Interviewer: The target is a C-type lectin domain-containing protein from Ovalentaria, possibly just one domain of it. Its sequence: MQWSLYLLILMGQCCLFTCRLYEYHFIKENKSWSEAQTYCREKYTDLAKVFDMTDMSRLRNSTQNQGEAWIGLNNNTGGNRTWRWSLPGVEYIHNDSSWNLNGRYGTEPGPGNCGRKRDKLVDVSCHHPMWFICYDEKKKDNKKLYLIEEKKNWTQAQNYCRYNHTDLASGLDQVDGEEMKALITTTFSAWVGLFRDSWRWSDGSNSSFRYWDMELFNDEQSNKTCAMTLLNRSGKWSSDECDKEKPFFCYDDKLILIKENKTWKEALDYCRESHRGLVSITNLQEQGWVQDKAKNASSPFVWLGLRYSCTLDLWFWVNDKLVCYEKWSREGKTEDCGRAVGMMRGGQYEWVSQRDNETYNFVCFK

The starting design is a 79-residue minibinder: GFTRKELIERLETAGTVLRAAIRSSAASIENFQKLIEEGSKKALEEAEETLERIKEHTKLINKILRVIASLIKQLEELQ

Folding the sequences together gives this model.
Amino acid sequence: MQWSLYLLILMGQCCLFTCRLYEYHFIKENKSWSEAQTYCREKYTDLAKVFDMTDMSRLRNSTQNQGEAWIGLNNNTGGNRTWRWSLPGVEYIHNDSSWNLNGRYGTEPGPGNCGRKRDKLVDVSCHHPMWFICYDEKKKDNKKLYLIEEKKNWTQAQNYCRYNHTDLASGLDQVDGEEMKALITTTFSAWVGLFRDSWRWSDGSNSSFRYWDMELFNDEQSNKTCAMTLLNRSGKWSSDECDKEKPFFCYDDKLILIKENKTWKEALDYCRESHRGLVSITNLQEQGWVQDKAKNASSPFVWLGLRYSCTLDLWFWVNDKLVCYEKWSREGKTEDCGRAVGMMRGGQYEWVSQRDNETYNFVCFK
Amino acid sequence: GFTRKELIERLETAGTVLRAAIRSSAASIENFQKLIEEGSKKALEEAEETLERIKEHTKLINKILRVIASLIKQLEELQ
């Protein structure tokens, strides 16, 4: 074998060190939703949660089965409706001034489950057809928002934006921003990516991702409070009675929140001694999965395996990964010796550089 | 000047980033080949973006190698 081939083989072996932070497992045994939940919690971590379409693809690829299977989403606890943004990774944070009638819209007991934008947000029936605004992460230098002058209900608009762009416009930064103001002055109202429901993930995840089947899912059926994926319909979701017995998906994550305050170096040493190391985040899905751990922290930040090298003038992951995905807070990136990175426990779970002698909770990669 | 311990720590960091850059470059080269084999207009546009990432990785690798050489020289001067 030539030297160039040896280098490619070594690179392939280095790629083998890229362990995923989570795995899906299909369980062919038929169980009720609660029995499936118990099984997953005993053998793995929990019933499957899904952060976005990448997670859906991984879940679908974990089996050849083409039937119905339980996932971890449920509406069987009777909780109040919670507002959510369609774009994964954007947390809903309420701001009365964004809503019409000084915040009276968007509260209980309002009739609408979807948000439209004119000057302000208004909750309306998700079935009403109207124009809508897509967000596109990859489009043009400065243009991220696109008005679509086709009347669609909210779900149709979401599907259009996810297929042709990235998603419906999401987050108050977009919806209350200057680009949105310019677009709305040419229309009277349009859908944005705002919706609410009472569906909750079994593991308490904040994931706002929904993938309901437009033909089969009926959110008005009060006795069907457990969600299933329809593998023969591209993994789209519907609901069923929780006592029905079905195969199911579990997930097994490799993340552990350590609720002890340690300096960055102490946290790194702890994770390397007890586990594999401090967590790295290389994509949107990993950010979402780590956020779900971080929300339970007892410190305002949790340490990540990200550190600044003032010798190289760059940020790096201590587990041999380059920084490509970033979630920096505004002005939170201080490039200085002795800096490491903490994820905020709340808000948008943004990254903030901190002096490495600060003490915080941290997330290990098991 | 840096102590011997500080120089060794800086070398370890440089090694970590070097491995990361090499792994990233290898992955980008493999993706570039797949995109060229596909050959669609969209795939060729992505191939151009991938080529730019490979060039960036190469610049980074060269910078890291210069830093490593400098750190080794400093360690030798402490002998």
């Amino acid at each position: 074998m030539q030297w160039s081939l040896y280098l490619l083989i070594l690179m392939g072996q280095c790629c083998l060190f890229t362990c995923r932070l989570y795995e899906y497992h299909f369980i062919k045994e038929n169980k009720s939703w609660s029995e499936a939940q118990t099984y997953c919690r005993e053998k793995y971590t929990d019933l499957a949660k899904v952060f976005d379409m990448t997670d859906m693809s991984r879940l679908r690829n974990s089996t050849q089965n083409q039937g119905e299977a339980w996932i971890g989403l449920n509406n069987n606890t009777g909780g109040n409706r919670t507002w959510r943004w369609s774009l994964p990774g954007v947390e809903y944070i309420h701001n009365d001034s964004s809503w019409n009638l000084n915040g009276r819209y968007g509260t209980e007991p309002g009739p609408g489950n979807c948000g439209r934008k004119r000057d302000k947000l208004v909750d309306v029936s998700c079935h009403h057809p109207m124009w809508f605004i897509c967000y596109d992460e990859k489009k043009k230098d400065n243009k991220k928002l696109y008005l679509i002058e086709e009347k669609k209900n909210w779900t149709q608009a979401q599907n259009y934006c996810r297929y042709n762009h990235t998603d419906l416009a999401s987050g108050l930064d977009q919806v209350d921003g200057e680009e949105m103001k310019a677009l709305i002055t040419t229309t009277f109202s349009a859908w944005v990516g705002l919706f609410r429901d009472s569906w909750r993930w079994s593991d308490g995840s904040n994931s706002s991702f929904r993938y309901w089947d437009m033909e089969l899912f009926n959110d008005e059926q009060s006795n069907k409070t457990c969600a299933m994926t329809l593998l023969n319909r591209s993994g789209k979701w519907s609901s069923d009675e929780c006592d029905k017995e079905k195969p199911f998906f579990c997930y097994d994550d490799k993340l552990i929140l350590i609720k002890e305050n340690k300096t960055w170096k102490e946290a790194l040493d702890y994770c390397r001694e007890s586990h594999r190391g401090l967590v790295s985040i290389t994509n949107l899905q990993e950010q979402g999965w780590v956020q779900d751990k971080a929300k339970n922290a007892s410190s305002p930040f949790v340490w990540l395996g990200l550190r600044y090298s003032c010798t190289l003038d760059l940020w790096f992951w201590v587990n041999d990964k380059l920084v490509c995905y970033e979630k920096w807070s505004r002005e939170g990136k201080t490039e200085d010796c002795g800096r490491a990175v903490g994820m905020m426990r709340g808000g948008q779970y943004e990254w903030v550089s901190q002096r490495d002698n600060e003490t915080y909770n941290f997330v290990c990669f098991k | 000047g840096f102590t011997r311990k500080e120089l060794i720590e800086r070398l370890e960091t440089a090694g970590t980033v070097l491995r990361a850059a090499i792994r990233s470059s290898a992955a980008s080269i493999e993706n570039f080949q797949k995109l060229i084999e596909e050959g669609s207009k969209k795939a060729l546009e992505e191939a151009e973006e991938t080529l730019e990432r490979i060039k960036e990785h190469t610049k980074l690798i060269n910078k890291i190698l210069r830093v490593i050489a400098s750190l080794i020289k400093q360690l030798e001067e402490l002998q």

Where does it sit?

Designer: Its two helices meet the target's strands and loops from T311 to L322, a largely hydrophobic patch that includes the acidic D320, and also reach target M11 and C14. All structures and binding effects here are computed, not measured.

Interviewer: What do the binder mutations T16I and S24E do?

Designer: T16 rests against target F316, V318 and D320, and S24 against target L322. The pair is predicted to improve binding and becomes the current lead. Both new residues keep those partners. Isoleucine may suit the hydrophobic patch better, though either mutation could be responsible.

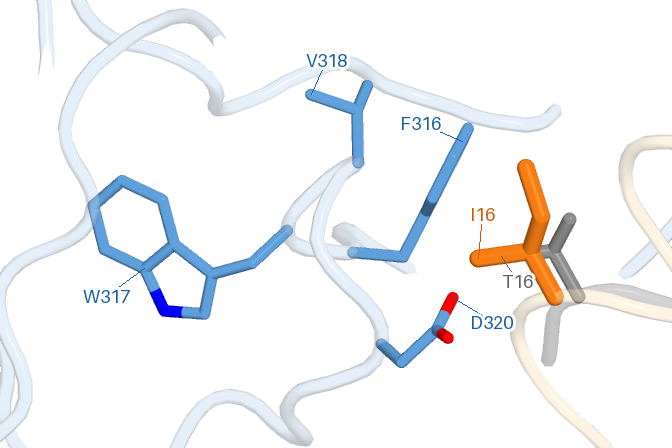
T16I beside target F316, V318 and D320, with the old side chain gray, the new one orange and target residues blue. The close-ups each come from a single predicted structure, whose polar contacts are dashed; a bond that most other predictions lack is treated as absent in the text.

Interviewer: How about I22Q with R23K?

Designer: In the current lead, I22 touches target L7, and R23 hydrogen-bonds to the backbone of target D320. Predicted affinity falls sharply, so neither stays. The mutant has no reliable pose. Making position 22 polar may cost a hydrophobic contact, but that effect isn't isolated.

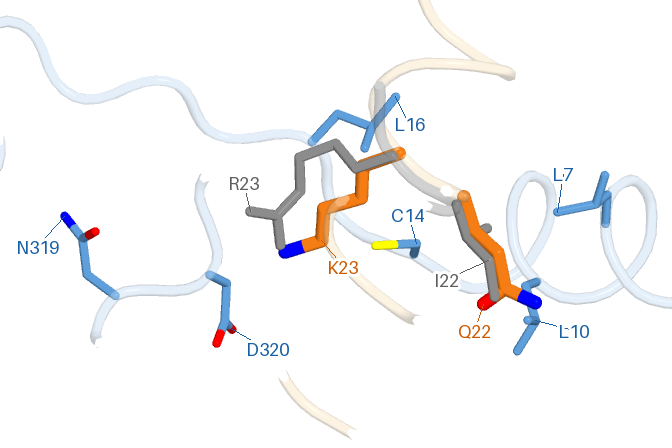
I22Q and R23K, overlaid on the earlier pose, near target L7, C14 and D320.

Interviewer: And T13N with A14S?

Designer: T13 lies against target F316, while A14 grazes target L312. Predicted affinity is about level, and the current lead stands. Both contacts persist, suggesting that small polar residues are tolerated here. The pose shifts, adding contacts with target Y6 and L10 to no evident benefit.

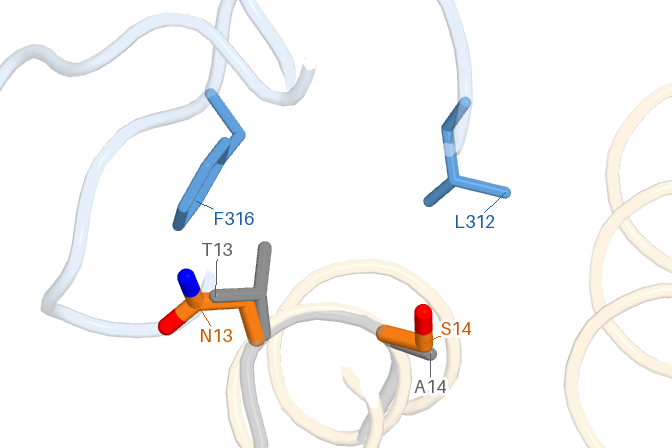
T13N and A14S by target F316 and L312, with the old binder overlaid on the new pose.

Interviewer: What happens with E24P and L65F?

Designer: E24 touches target L322, and L65 has no stable target contact. This mutant is expected to hurt badly and is dropped. Neither new residue engages the target, and the shifted binder loses contacts from I16 to target V318 and A21 to target L322. Proline probably distorts the first helix, though F65 may contribute.

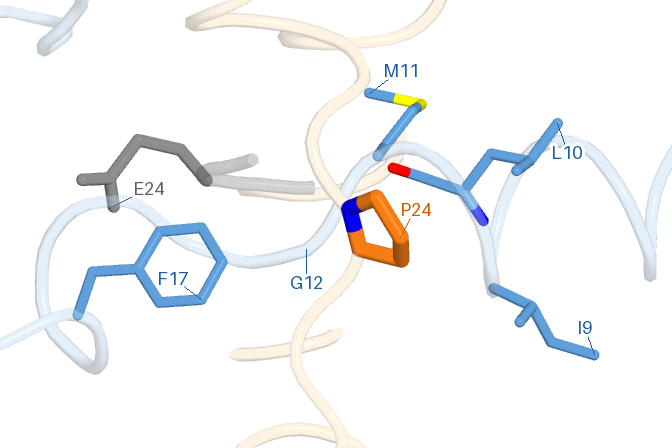
E24P near target M11, G12 and F17, with the old binder overlaid on the new pose.

Interviewer: What about A21L and I64Y?

Designer: A21 meets target L322, and I64 meets target L312. Together the mutations are predicted to impair binding severely and are discarded. No dependable pose emerges, so crowding by the larger side chains is only a guess.

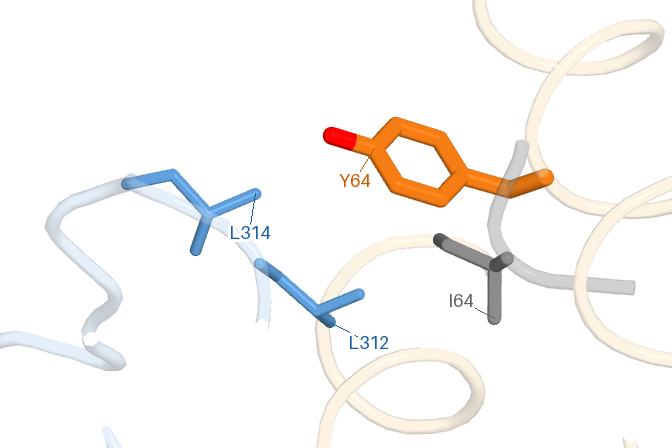
I64Y beside target L312 and L314.

Interviewer: Suppose R23K comes with I64V?

Designer: R23 bonds to the backbone of target D320, and I64 leans on target L312. Predicted affinity rises, making this the current lead. K23 keeps the bond, V64 only brushes L312, and a shift brings binder I8 and L11 onto target I9, with L11 also reaching target Y6. The smaller valine may let the helices settle differently. Lysine's acceptability here points to I22Q as the earlier problem.

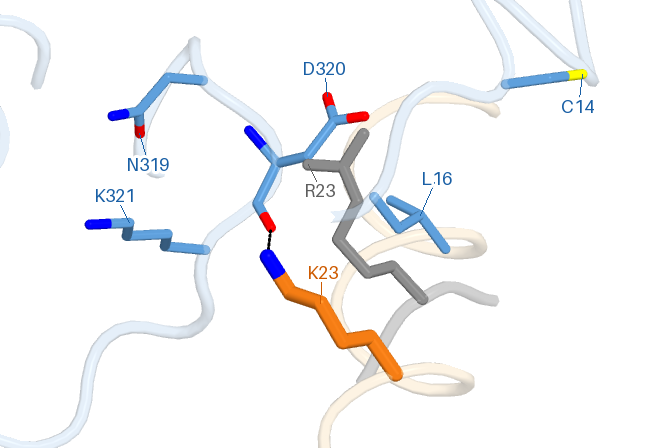
R23K among target C14, L16 and D320.

Interviewer: Then A20R and K23I?

Designer: A20 nestles against target D320, K321 and L322, while K23 bonds to D320's backbone. Predicted affinity falls steeply, and both are rejected. Without a trustworthy pose the cause is uncertain: arginine may not fit, and isoleucine's side chain cannot hydrogen-bond.

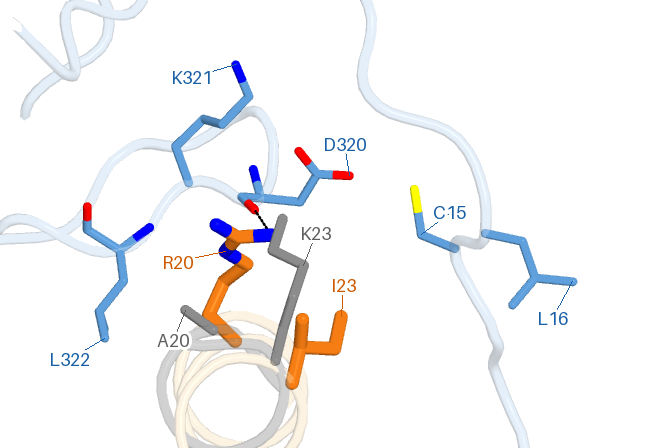
A20R and K23I near target D320, K321 and L322.

Interviewer: How do R19L and I72L fare?

Designer: R19 forms a salt bridge with target D320, touches target M11 and bonds to the backbones of target I9 and L10. I72 contacts target W3 and Y6. The pair is expected to hurt and isn't kept. L19 still touches D320, but L72 disengages, as do binder I8 and L11. Binder K23 now bridges to D320, apparently without making up the losses.

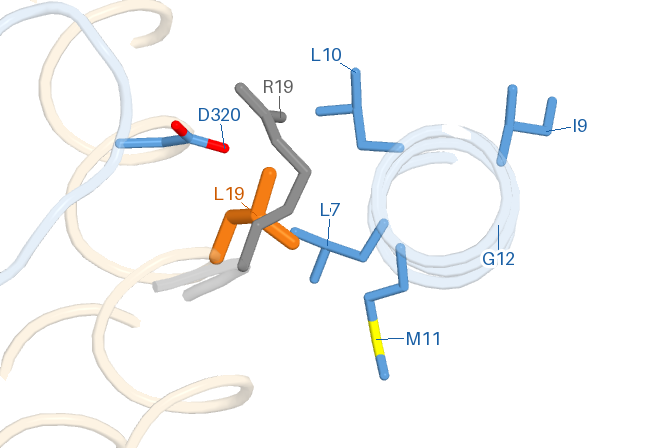
R19L with target I9, L10, M11 and D320.

Interviewer: And A14R with E76S?

Designer: A14 lightly touches target L312, and E76 hydrogen-bonds to target W3. This mutant is predicted to impair binding greatly, so the current lead stays. Its placement is uncertain. Arginine may be too bulky where serine is tolerated, or the bond to W3 may matter.

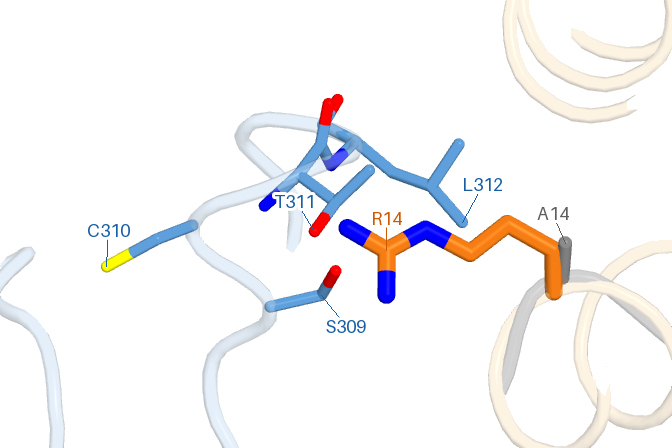
A14R, overlaid on the earlier pose, near target S309, T311 and L312.

Interviewer: What of R10N and N31L?

Designer: R10 hydrogen-bonds to target T311, while N31 has no lasting target contact. The mutations are expected to help, and both enter the current lead. N10 keeps the bond and also nestles against T311, and L31 meets target L10 and L16. As the pose shifts, binder K23 gains target F17 and a salt bridge to target D320, and binder E24 gains target C15, while binder I8 and L11 let go. Leucine's new hydrophobic contacts plausibly contribute, though N10 may too.

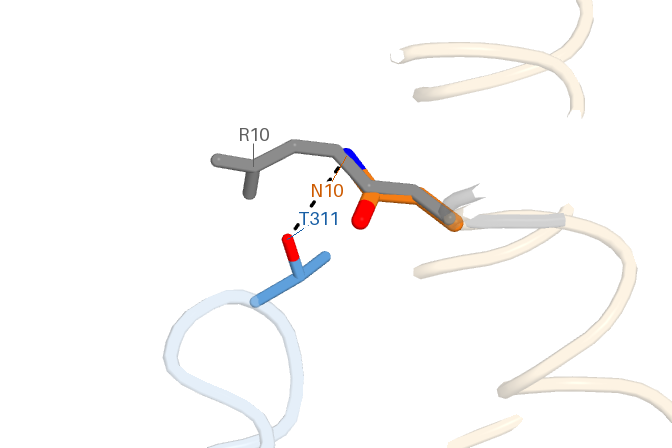
R10N at target T311, with the old binder overlaid on the new pose.

Interviewer: What about V64I with E77A?

Designer: V64 skims target L312, and E77 has no steady target partner. Predicted affinity falls, so neither is adopted. Contacts at both positions look unchanged, yet binder E24, K34 and E46 lose their packing against target L16, L7 and M11, respectively. The local contacts don't explain why.

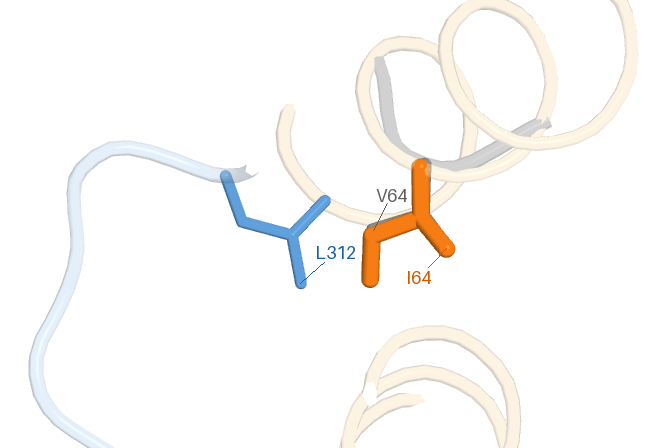
V64I by target L312, with the old binder overlaid on the new pose.

Interviewer: And V17L with R53K?

Designer: V17 sits among target L312, L314 and F316, and R53 bonds to the backbone of target Q13. The pair is expected to hurt considerably and is set aside. L17 keeps the same neighbors, but K53 loses contact, and binder K23 loses target F17 and its salt bridge. Leucine's bulk may displace the helix, or lysine may not reach Q13.

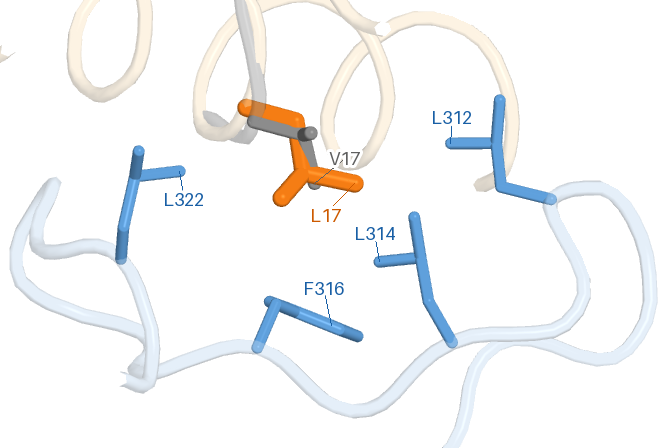
V17L among target L312, L314 and F316, with the old binder overlaid on the new pose.

Interviewer: What do A21V and E24F do?

Designer: A21 just reaches target L322. E24 touches target C15, L16 and L322 and bonds to the backbones of target L16 and F17. Predicted affinity falls a long way, and the current lead holds. V21 still grazes L322, while F24 lies against target G12, Q13, C14 and L322 without those bonds. Binder I16 slips off target F316 and V318. Lost hydrogen bonds or added bulk could explain the shift.

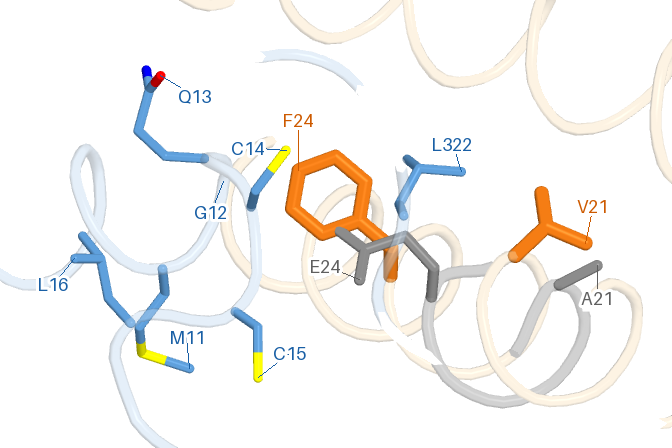
A21V and E24F near target G12, Q13, C14 and L322.

Interviewer: Which design is best overall?

Designer: The one carrying R10N, T16I, R23K, S24E, N31L and I64V, with a confidently modelled interface and predicted binding far better than the start's: GFTRKELIENLETAGIVLRAAIKESAASIELFQKLIEEGSKKALEEAEETLERIKEHTKLINKVLRVIASLIKQLEELQ

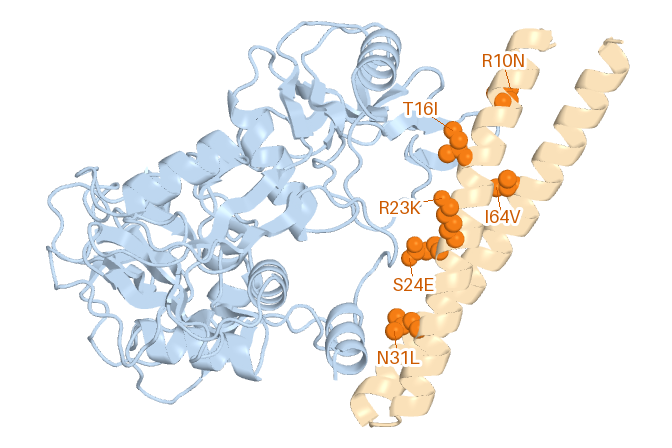
The final complex, with the target pale blue, the binder pale orange and the side chains changed from the start as orange spheres.

Interviewer: So what does this target want from a binder?

Designer: The predictions favor a hydrophobic center, with binder I16 and V17 covering target L312, L314, F316 and V318, and small alanines at binder positions 20 and 21. Around it, they favor basic residues at 19 and 23 for target D320, glutamate at 24 for the backbone of target L16 and F17, and a hydrogen-bonding residue at 10 for target T311. Leucine at 31 adds contact with target L10 and L16, and valine appears preferable at 64.

They disfavor extra bulk at binder positions 17, 20, 21 and 64, arginine at 14, glutamine at 22, hydrophobic replacements at 19 and 23, and proline or phenylalanine at 24. Because the mutations come in pairs, each single-position preference remains an inference.